# Fitting a nanobody to TsaE

The starting design is a 124-residue nanobody that rests its CDR2 and CDR3 loops across a helix and neighboring strands of TsaE, a bacterial protein involved in making the tRNA modification threonylcarbamoyladenosine. All structures and binding effects described here are computed predictions, not measurements.

Target sequence: MRYRLRKRTESPQETQKFGEELAPGLGPGTVVAFFGELGSGKTCLIQGICRGLGVVEPVTSPAFVIINEYQGRLPVYHFDLYRIKSLFELYELGCEEYFYGSGVCLIEWAEKAGDLLPEDSLRVSLRRLAENVREIAVNGNVDIGPYTA

Starting nanobody: DVQLVESGGGLVQPGGSLRLSCAASGFTISSYNMSWFRQAPGKEREFIGAILRIGGETYYAVSEKGRFTISRDNSKNTLYLQMNSLRPEDTAVYYCAATVNLNRLGSTRIYDYWGQGTLVTVSS

Computed backbone of the complex, before any changes:
């Protein structure tokens, strides 16, 4: 079972502020998968999340290295999978160490991760409704209980 | 100090209704996802539903099928569970709980604060 939280933002500043509001809910080992077309505001939202996590460095989307690492109150791993050529390339970057580690993973173009994406990932979809208007949907998990330690 | 205190439990006949309260102190409930759980004898704690800190939307376990309603009154710092059409299978200790986490709301492990529980008995 999943739940759905929706937010409409009317500026990049509001999108970043919403990211800041989400940040307290991202505990150790959280994987956040971002979905949306180019220009939908994924990196803008991630900048807000990173600010809310206490990251002080400028946050930009990785171009060639695929993964940028930051330190906030937790380690933060920002993935941009747009340029990834294959799942093998993602494996070779050590994605399992990140996805199943104790930091926070923020993954743009997460559909490119295929079956490597953890099933309990928090899913965030962004849609551009107008020049400065975005619809952001956060889909979280409910049914993953403490059945095993 | 943070405290959650459930009240409103008791004995009710099948088909009856009951409203549970969860009074919070030491924190502001609108800053947390607030959830209800229950634990029947011999069973694990079961997620009932939650009201989210962001947006105030409510979500329910599929098994409840519209019989239960979660609400909050921020001015009284109190969470509510309205239970209708009660059945003997609803007999349990009911708990409220608080977390800031966005993921795995049905997992008891993510909740920072718990009440002591209130007993609801549904019996003829």
């Amino acid at each position: 079972m999943r739940y759905r939280l929706r937010k409409r933002t009317e500026s990049p500043q509001e999108t970043q502020k919403f990211g800041e509001e989400l940040a307290p809910g991202l505990g150790p080992g959280t994987v956040v998968a971002f979905f949306g077309e180019l220009g939908s505001g994924k990196t803008c939202l991630i900048q807000g999340i990173c600010r809310g996590l206490g990251v002080v460095e400028p946050v930009t989307s990785p171009a060639f290295v695929i993964i940028n690492e930051y330190q906030g109150r937790l380690p933060v791993y920002h993935f941009d999978l747009y340029r990834i050529k294959s799942l093998f390339e993602l494996y070779e970057l050590g994605c399992e160490e990140y996805f199943y580690g104790s930091g926070v993973c923020l993954i743009e173009w997460a559909e490119k991760a295929g079956d490597l994406l953890p099933e309990d990932s928090l899913r965030v979809s962004l849609r551009r409704l107008a020049e400065n208007v975005r619809e952001i949907a956060v889909n979280g998990n409910v049914d993953i209980g403490p059945y095993t330690a | 100090d943070v405290q959650l205190v459930e009240s409103g439990g008791g004995l009710v006949q099948p088909g009856g209704s009951l409203r549970l309260s969860c009074a919070a102190s030491g924190f502001t409930i609108s800053s947390y996802n607030m959830s209800w759980f229950r634990q029947a004898p011999g069973k694990e704690r079961e997620f009932i539903g939650a009201i989210l800190r962001i947006g105030g939307e409510t979500y329910y376990a599929v098994s409840e099928k519209g019989r239960f309603t979660i609400s909050r009154d921020n001015s009284k710092n109190t969470l509510y569970l309205q239970m209708n059409s009660l059945r003997p299978e609803d007999t349990a200790v009911y708990y409220c709980a608080a977390t800031v986490n966005l993921n795995r709301l049905g997992s008891t492990r993510i909740y920072d604060y718990w009440g002591q529980g209130t007993l609801v008995t549904v019996s003829s």

Numbering runs sequentially along each chain, without an antibody scheme. Residues belong to the binder unless marked as the target's.

In CDR2, L52 and Y59 lie against target Y3, I54 nestles among target L5, E21 and L22, and R53 hydrogen-bonds to the backbone of target E21. In CDR3, L102 sits by the helix, N103 reaches target D120, L122 and N141, and residues 104 to 106 pair backbone to backbone with target N141 and V142. Framework residue F47 also touches target V142.

Each step makes substitutions in the best design so far, which I call the template.

## The CDR2 and CDR3 footprint

Step 1 is L52D/Y59L/R104E/R109D. Following these substitutions, the nanobody is predicted to bind far more weakly. It has no reliable placement on the target, so only the old contacts offer clues. Putting aspartate where L52 covers target Y3 may be costly, as may removing the ring of Y59, but neither is tested separately.

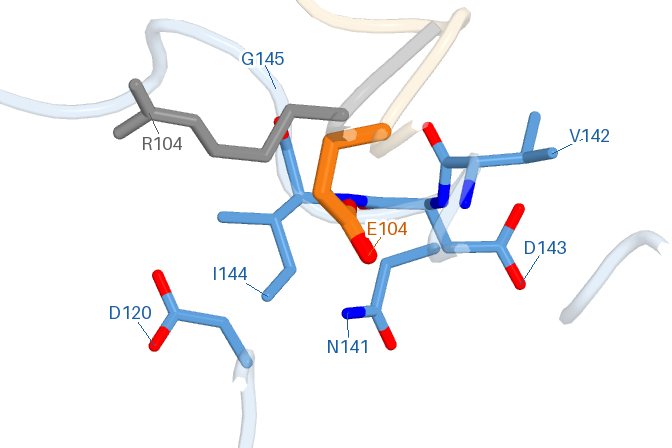
R104E, overlaid on the earlier pose near target D120, N141 and D143, with the old side chain gray, the new one orange and target residues blue. Only one of the repeated predictions is pictured each time, with dashes for its possible hydrogen bonds; a bond that most other predictions lack is treated as absent in the text.

Step 2 tries I54L/G55R. The way I see it, this is a large loss for predicted binding, and no convincing pose emerges. In the template, I54 fits between target L5 and L22, while G55 just grazes target L5. Leucine's different branching or arginine's bulk and charge could upset that fit.

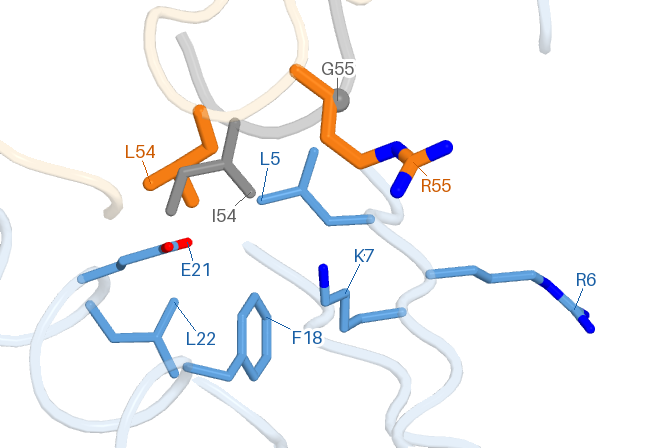
I54L/G55R beside target L5, K7, F18, E21 and L22.

Step 3 brings R53S/N101E/N103F/G106S. Judged against the template, it confers greatly diminished binding in the model, with no settled pose. N103 normally hydrogen-bonds to target D120 and N141, which a phenyl ring cannot do, and serine probably falls short of the helix backbone that R53 reaches.

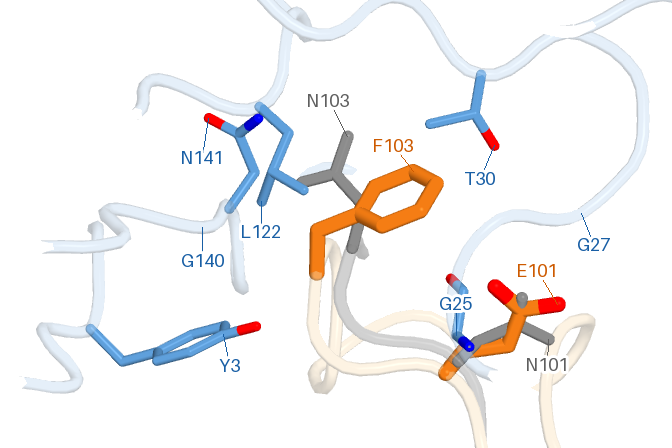
N103F and N101E, laid onto the earlier pose near target G25, G27, L122 and N141.

Step 4 is R104G alone. If I had to sum up the prediction in a word, it'd be worse. Glycine keeps the backbone hydrogen bond to target N141, but neighboring N103 loses its bond to that residue's side chain. Added flexibility may loosen the loop in this setting. The starting design remains the template.

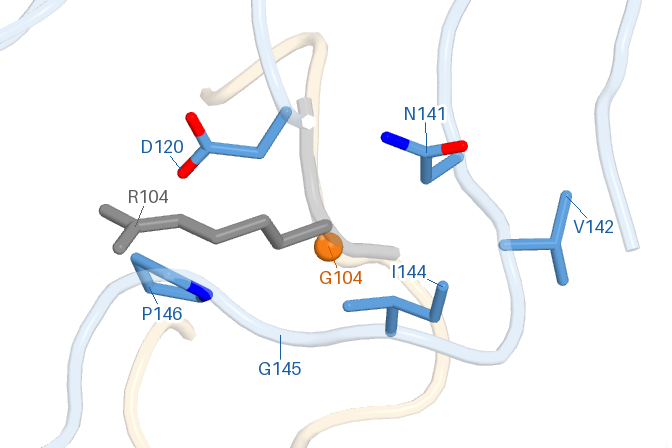
R104G next to target D120, N141 and V142.

## The helix end and the adjoining strands

In step 5, the binder is changed by R53Y. What follows for predicted binding is a large enhancement. Arginine hydrogen-bonds only to the backbone of target E21, whereas tyrosine bonds to the backbones of target E21, L22 and G25 and lies against that glycine. With no side chain in the way, a glycine leaves backbone exposed, which plausibly suits a flat ring tipped with a hydroxyl. Nearby, E57 gains contact with target L5, and I54 lets go of target E21. R53Y joins the template.

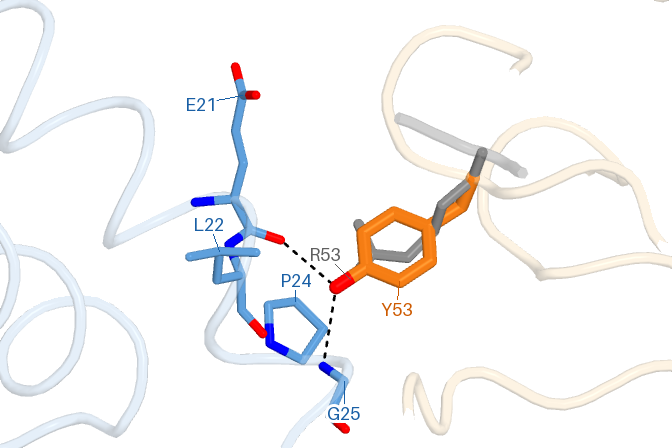
R53Y at target E21, L22, P24 and G25.

Step 6 makes Y59R/L102V/L105D/G106E, after which binding is expected to be much weaker. The model cannot place this variant with confidence. In the template, L102 rests on target L22 and G25, and L105 on target Y3. Shortening one leucine and putting a charge in place of the other probably erodes that nonpolar surface, though the other substitutions may contribute.

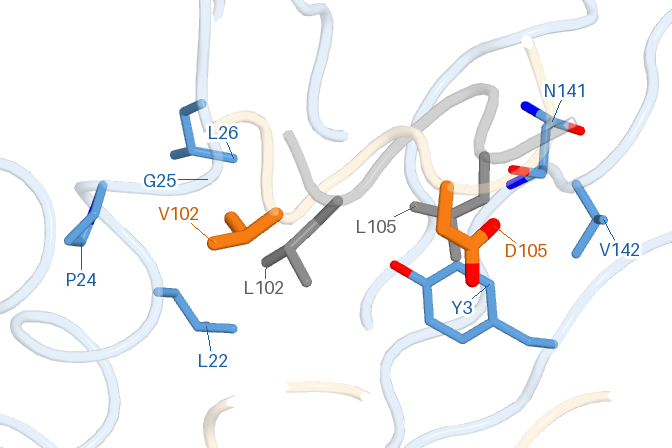
L102V and L105D, overlaid on the earlier pose near target Y3, L22, G25 and N141.

Step 7 combines Y53R/V100K/N103Y/D112A. I read the prediction as a heavy loss for binding, with no dependable pose. Restoring arginine undoes the gain at position 53, and tyrosine at 103 may be too large to reproduce asparagine's bonds to the backbone of target D120 and N141.

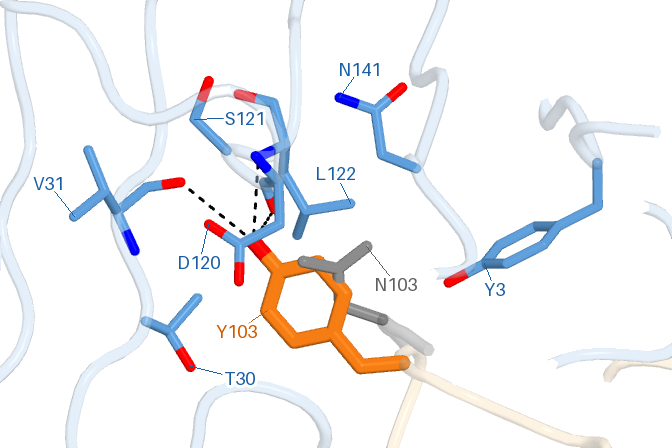
N103Y among target T30, D120, L122 and N141.

Step 8 is E57L/L105N. Compared with the template, it gives diminished predicted binding. L57 touches target L5 just as glutamate does, but N105 gives up target Y3 and the backbone bond to target N141, and only skims the target loop from G27 to T30. The whole binder shifts: F47 moves from target V142 to target M1, and G106 loses its backbone bond to target V142. I54 picks up helix contacts, apparently too little to compensate. I suspect L105 helps hold CDR3 in register.

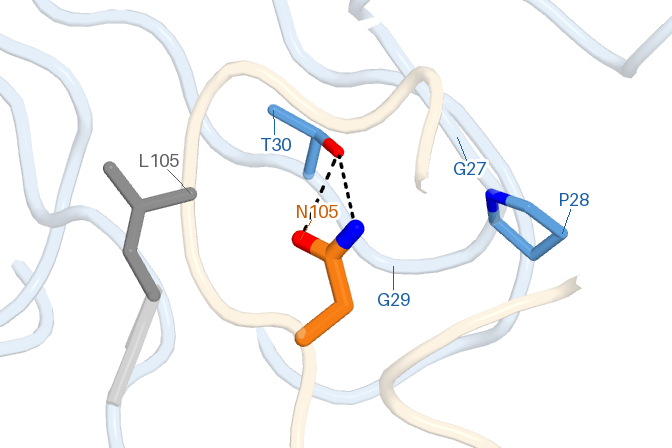
L105N near target G27, P28, G29 and T30, with the old binder laid onto the new pose.

Step 9 tries I54E/Y59R/N103T/G106P. In brief, the computed verdict is much worse, and the pose is unresolved. Glutamate brings charge to a spot between target L5 and L22, and arginine replaces a ring that lies on target Y3 and R4. Proline also restricts the backbone and lacks an amide hydrogen, a plausible problem where G106 pairs with target V142.

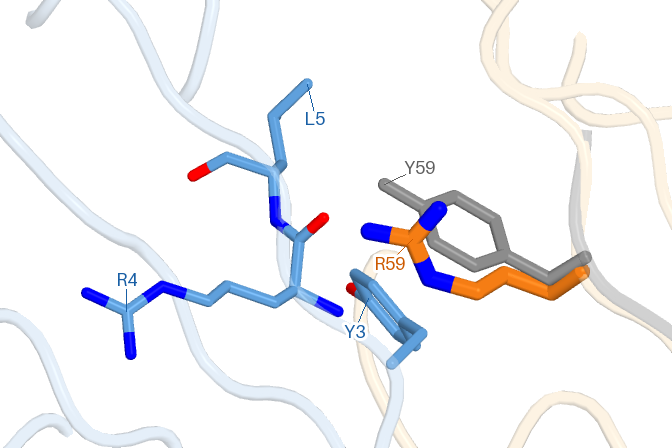
Y59R, laid onto the earlier pose beside target Y3, R4 and L5.

Step 10 changes the binder by I54P/L105F. What follows is severe impairment of modelled binding, without a trustworthy pose. Both positions stay nonpolar, so greasiness alone seems insufficient. Proline could distort CDR2 near target L22, and phenylalanine could crowd target Y3.

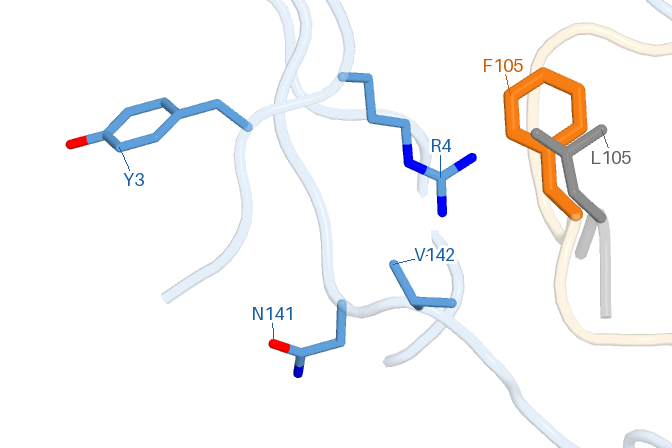
L105F near target Y3, R4, N141 and V142.

## Positions 53 and 103 against the target backbone

Step 11 is Y53W/V100K/N101S/G106S. Following this set, the nanobody is predicted to bind far more weakly. That is despite new contacts: K100 leans on target P24, and S106 adds hydrogen bonds to target V142 and D143. Tryptophan, however, merely rests on target E21 and makes none of tyrosine's backbone bonds, while I54 leaves target L22 and E57 leaves target L5. The CDR2 losses appear to outweigh the CDR3 additions.

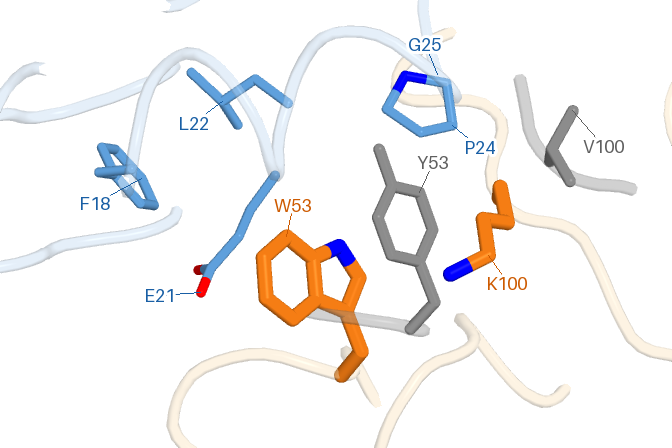
Y53W and V100K along target E21, L22, P24 and G25.

Step 12 pairs Y53N/N103Y. As I see it, this is a major loss for computed binding, and no clear binding mode remains. The swap puts a short side chain where a ring covers target G25, and a ring where a compact amide meets target D120 and N141. Both residues can hydrogen-bond, so reach and shape are the likelier problems.

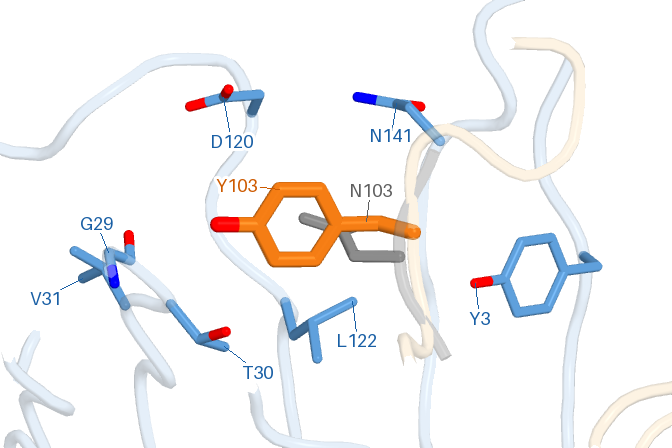
N103Y with target Y3, T30, D120, L122 and N141.

Step 13 isolates Y53S. Judged against the template, it confers sharply diminished predicted binding. This substitution alone is enough to leave the binder without a credible pose. Serine keeps a hydroxyl, but presumably needs the ring to carry it to the helix backbone and to cover target G25.

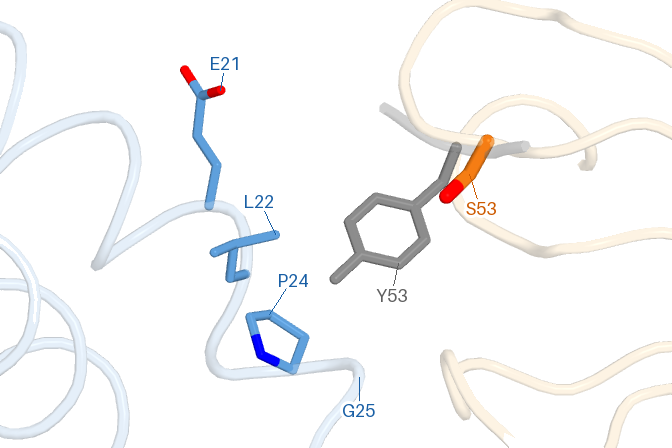
Y53S facing target E21, L22, P24 and G25.

Step 14 is Y53S/V100K/N103F/G106S. Summed up briefly, the prediction is far worse, again with no reliable placement. Y53S could account for that by itself, so the step says little about the other substitutions, except that they do not make up for the missing tyrosine.

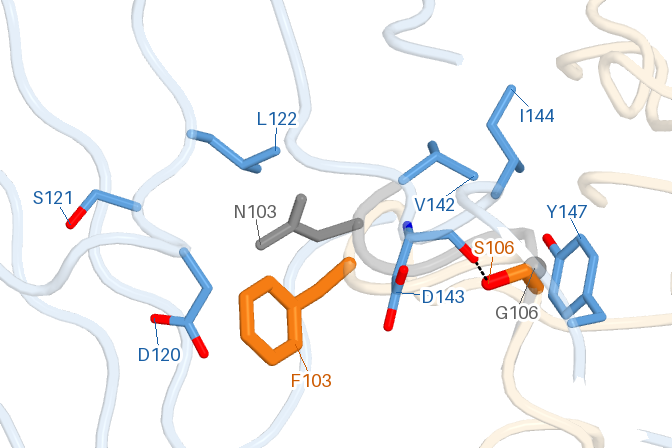
N103F and G106S near target D120, L122, V142 and D143.

## The flanks of both loops

In step 15, the binder is changed by Y59V/R104G. What follows for predicted binding is enhancement. Valine stays on target Y3 but drops tyrosine's contact with target R4 and its bonds to the backbone of target R4 and L5. Glycine keeps the backbone bond to target N141 while giving up the salt bridge that R104 makes with target D120 in this template. L102 also loses touch with target L22.

These losses do not explain the gain. Since R104G alone is unfavorable in step 4, Y59V may be responsible, but the template has changed in between. Both substitutions are carried forward.

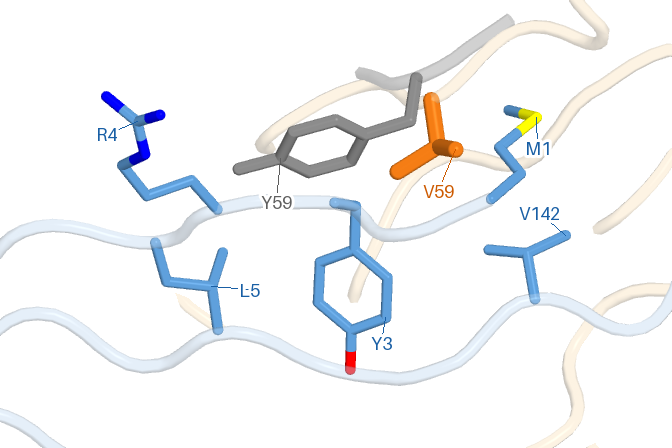
Y59V beside target M1, Y3, R4 and L5.

Step 16 makes V59Y/N101E/N103F/G104R. Afterward, the nanobody is expected to bind much more weakly. F103 rests on target T30 in place of asparagine's bonds to target D120 and N141, and the pose shifts. R104 recovers its salt bridge but loses its backbone bond to target N141. The step also reverses the previous gain, so N103F cannot take all the blame.

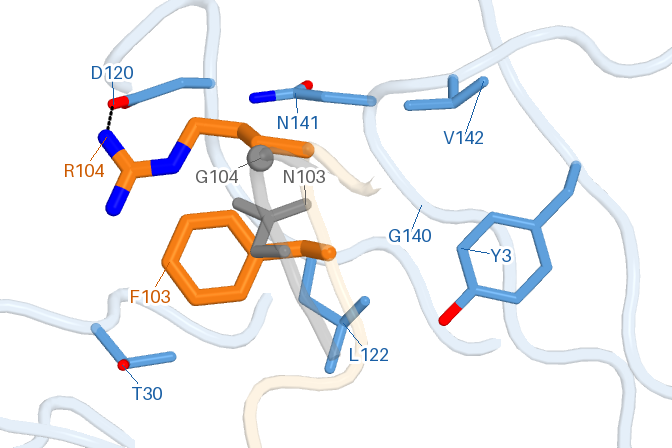
N103F and G104R around target T30, D120, L122 and N141.

Step 17 tries G55L/V100K/G104L/R109L. The way I see it, this is a gain for predicted binding. Where G55 has no steady contact, leucine reaches target K7 and F18. K100 settles on target P24, which valine only brushes. L104 preserves the backbone bond to target N141, and position 109 still has no steady partner. Meanwhile I54 trades target L5 for target F18, and N103 gains a side-chain bond to target N141.

Extra nonpolar contact and the replacement of flexible glycines are both plausible reasons, though no substitution is isolated. All four enter the template.

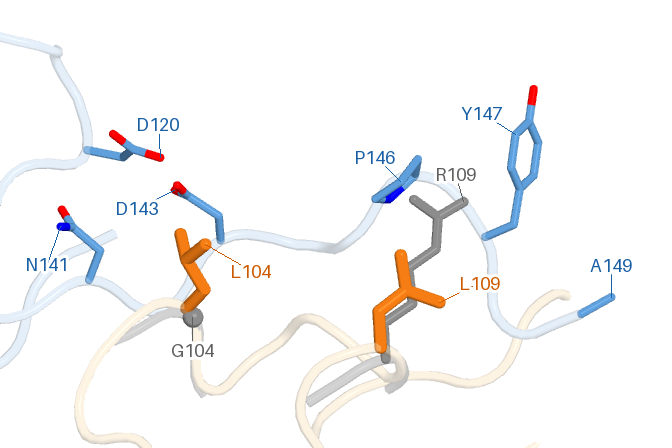
G104L and R109L, shown with target D120, N141, D143 and Y147.

Step 18 is I54M/T108Y. Set against the template, it confers greatly diminished binding in the model. Methionine keeps isoleucine's helix contacts and adds target L5, while Y108 only grazes target P146. Other contacts appear around target V142 and I144, but L55 loses target F18, and N103 loses its packing and backbone bond with target N141. Those losses may matter more than the additions, although the contacts do not clearly explain so large a drop.

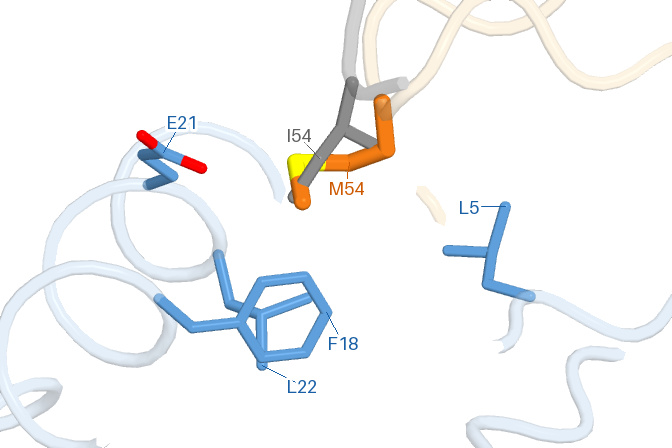
I54M among target L5, F18, E21 and L22.

## The whole interface

The best design is the template from step 17, which differs from the start by R53Y/G55L/Y59V/V100K/R104L/R109L. It is predicted to bind far better than the starting nanobody, and its interface is modelled with confidence.

Final nanobody: DVQLVESGGGLVQPGGSLRLSCAASGFTISSYNMSWFRQAPGKEREFIGAILYILGETVYAVSEKGRFTISRDNSKNTLYLQMNSLRPEDTAVYYCAATKNLNLLGSTLIYDYWGQGTLVTVSS

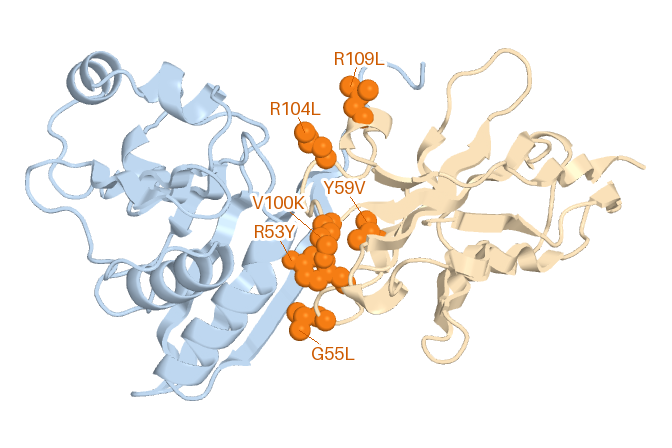
The final complex, with TsaE pale blue, the nanobody pale orange and side chains that differ from the start as orange spheres.

The predictions most clearly favor tyrosine at position 53, where it covers target G25 and hydrogen-bonds to the helix backbone. Arginine and serine are both far poorer in direct comparisons. Around it, they favor nonpolar contact: isoleucine at 54 and leucine at 55 near target F18, and leucine at 52 and valine at 59 on target Y3. Those preferences rest on combined substitutions and are less certain, as is the value of lysine at 100 against target P24.

In CDR3, the favored arrangement has leucines at 102 and 105, a small hydrogen-bonding asparagine at 103, and glycine at 106, with the backbone paired to target N141 and V142. Position 104 makes its contact through the backbone, and its salt bridge appears dispensable.

Every variant that replaces I54, N103 or G106 fares far worse, though always alongside other substitutions. With that caveat, the predictions argue against aromatic rings at 103, prolines at 54 or 106, and acidic side chains at 52, 54 or 105. They favor adding contact at the edges of the site only while the hydrogen bonds to the target's backbone around G25 and N141 stay intact.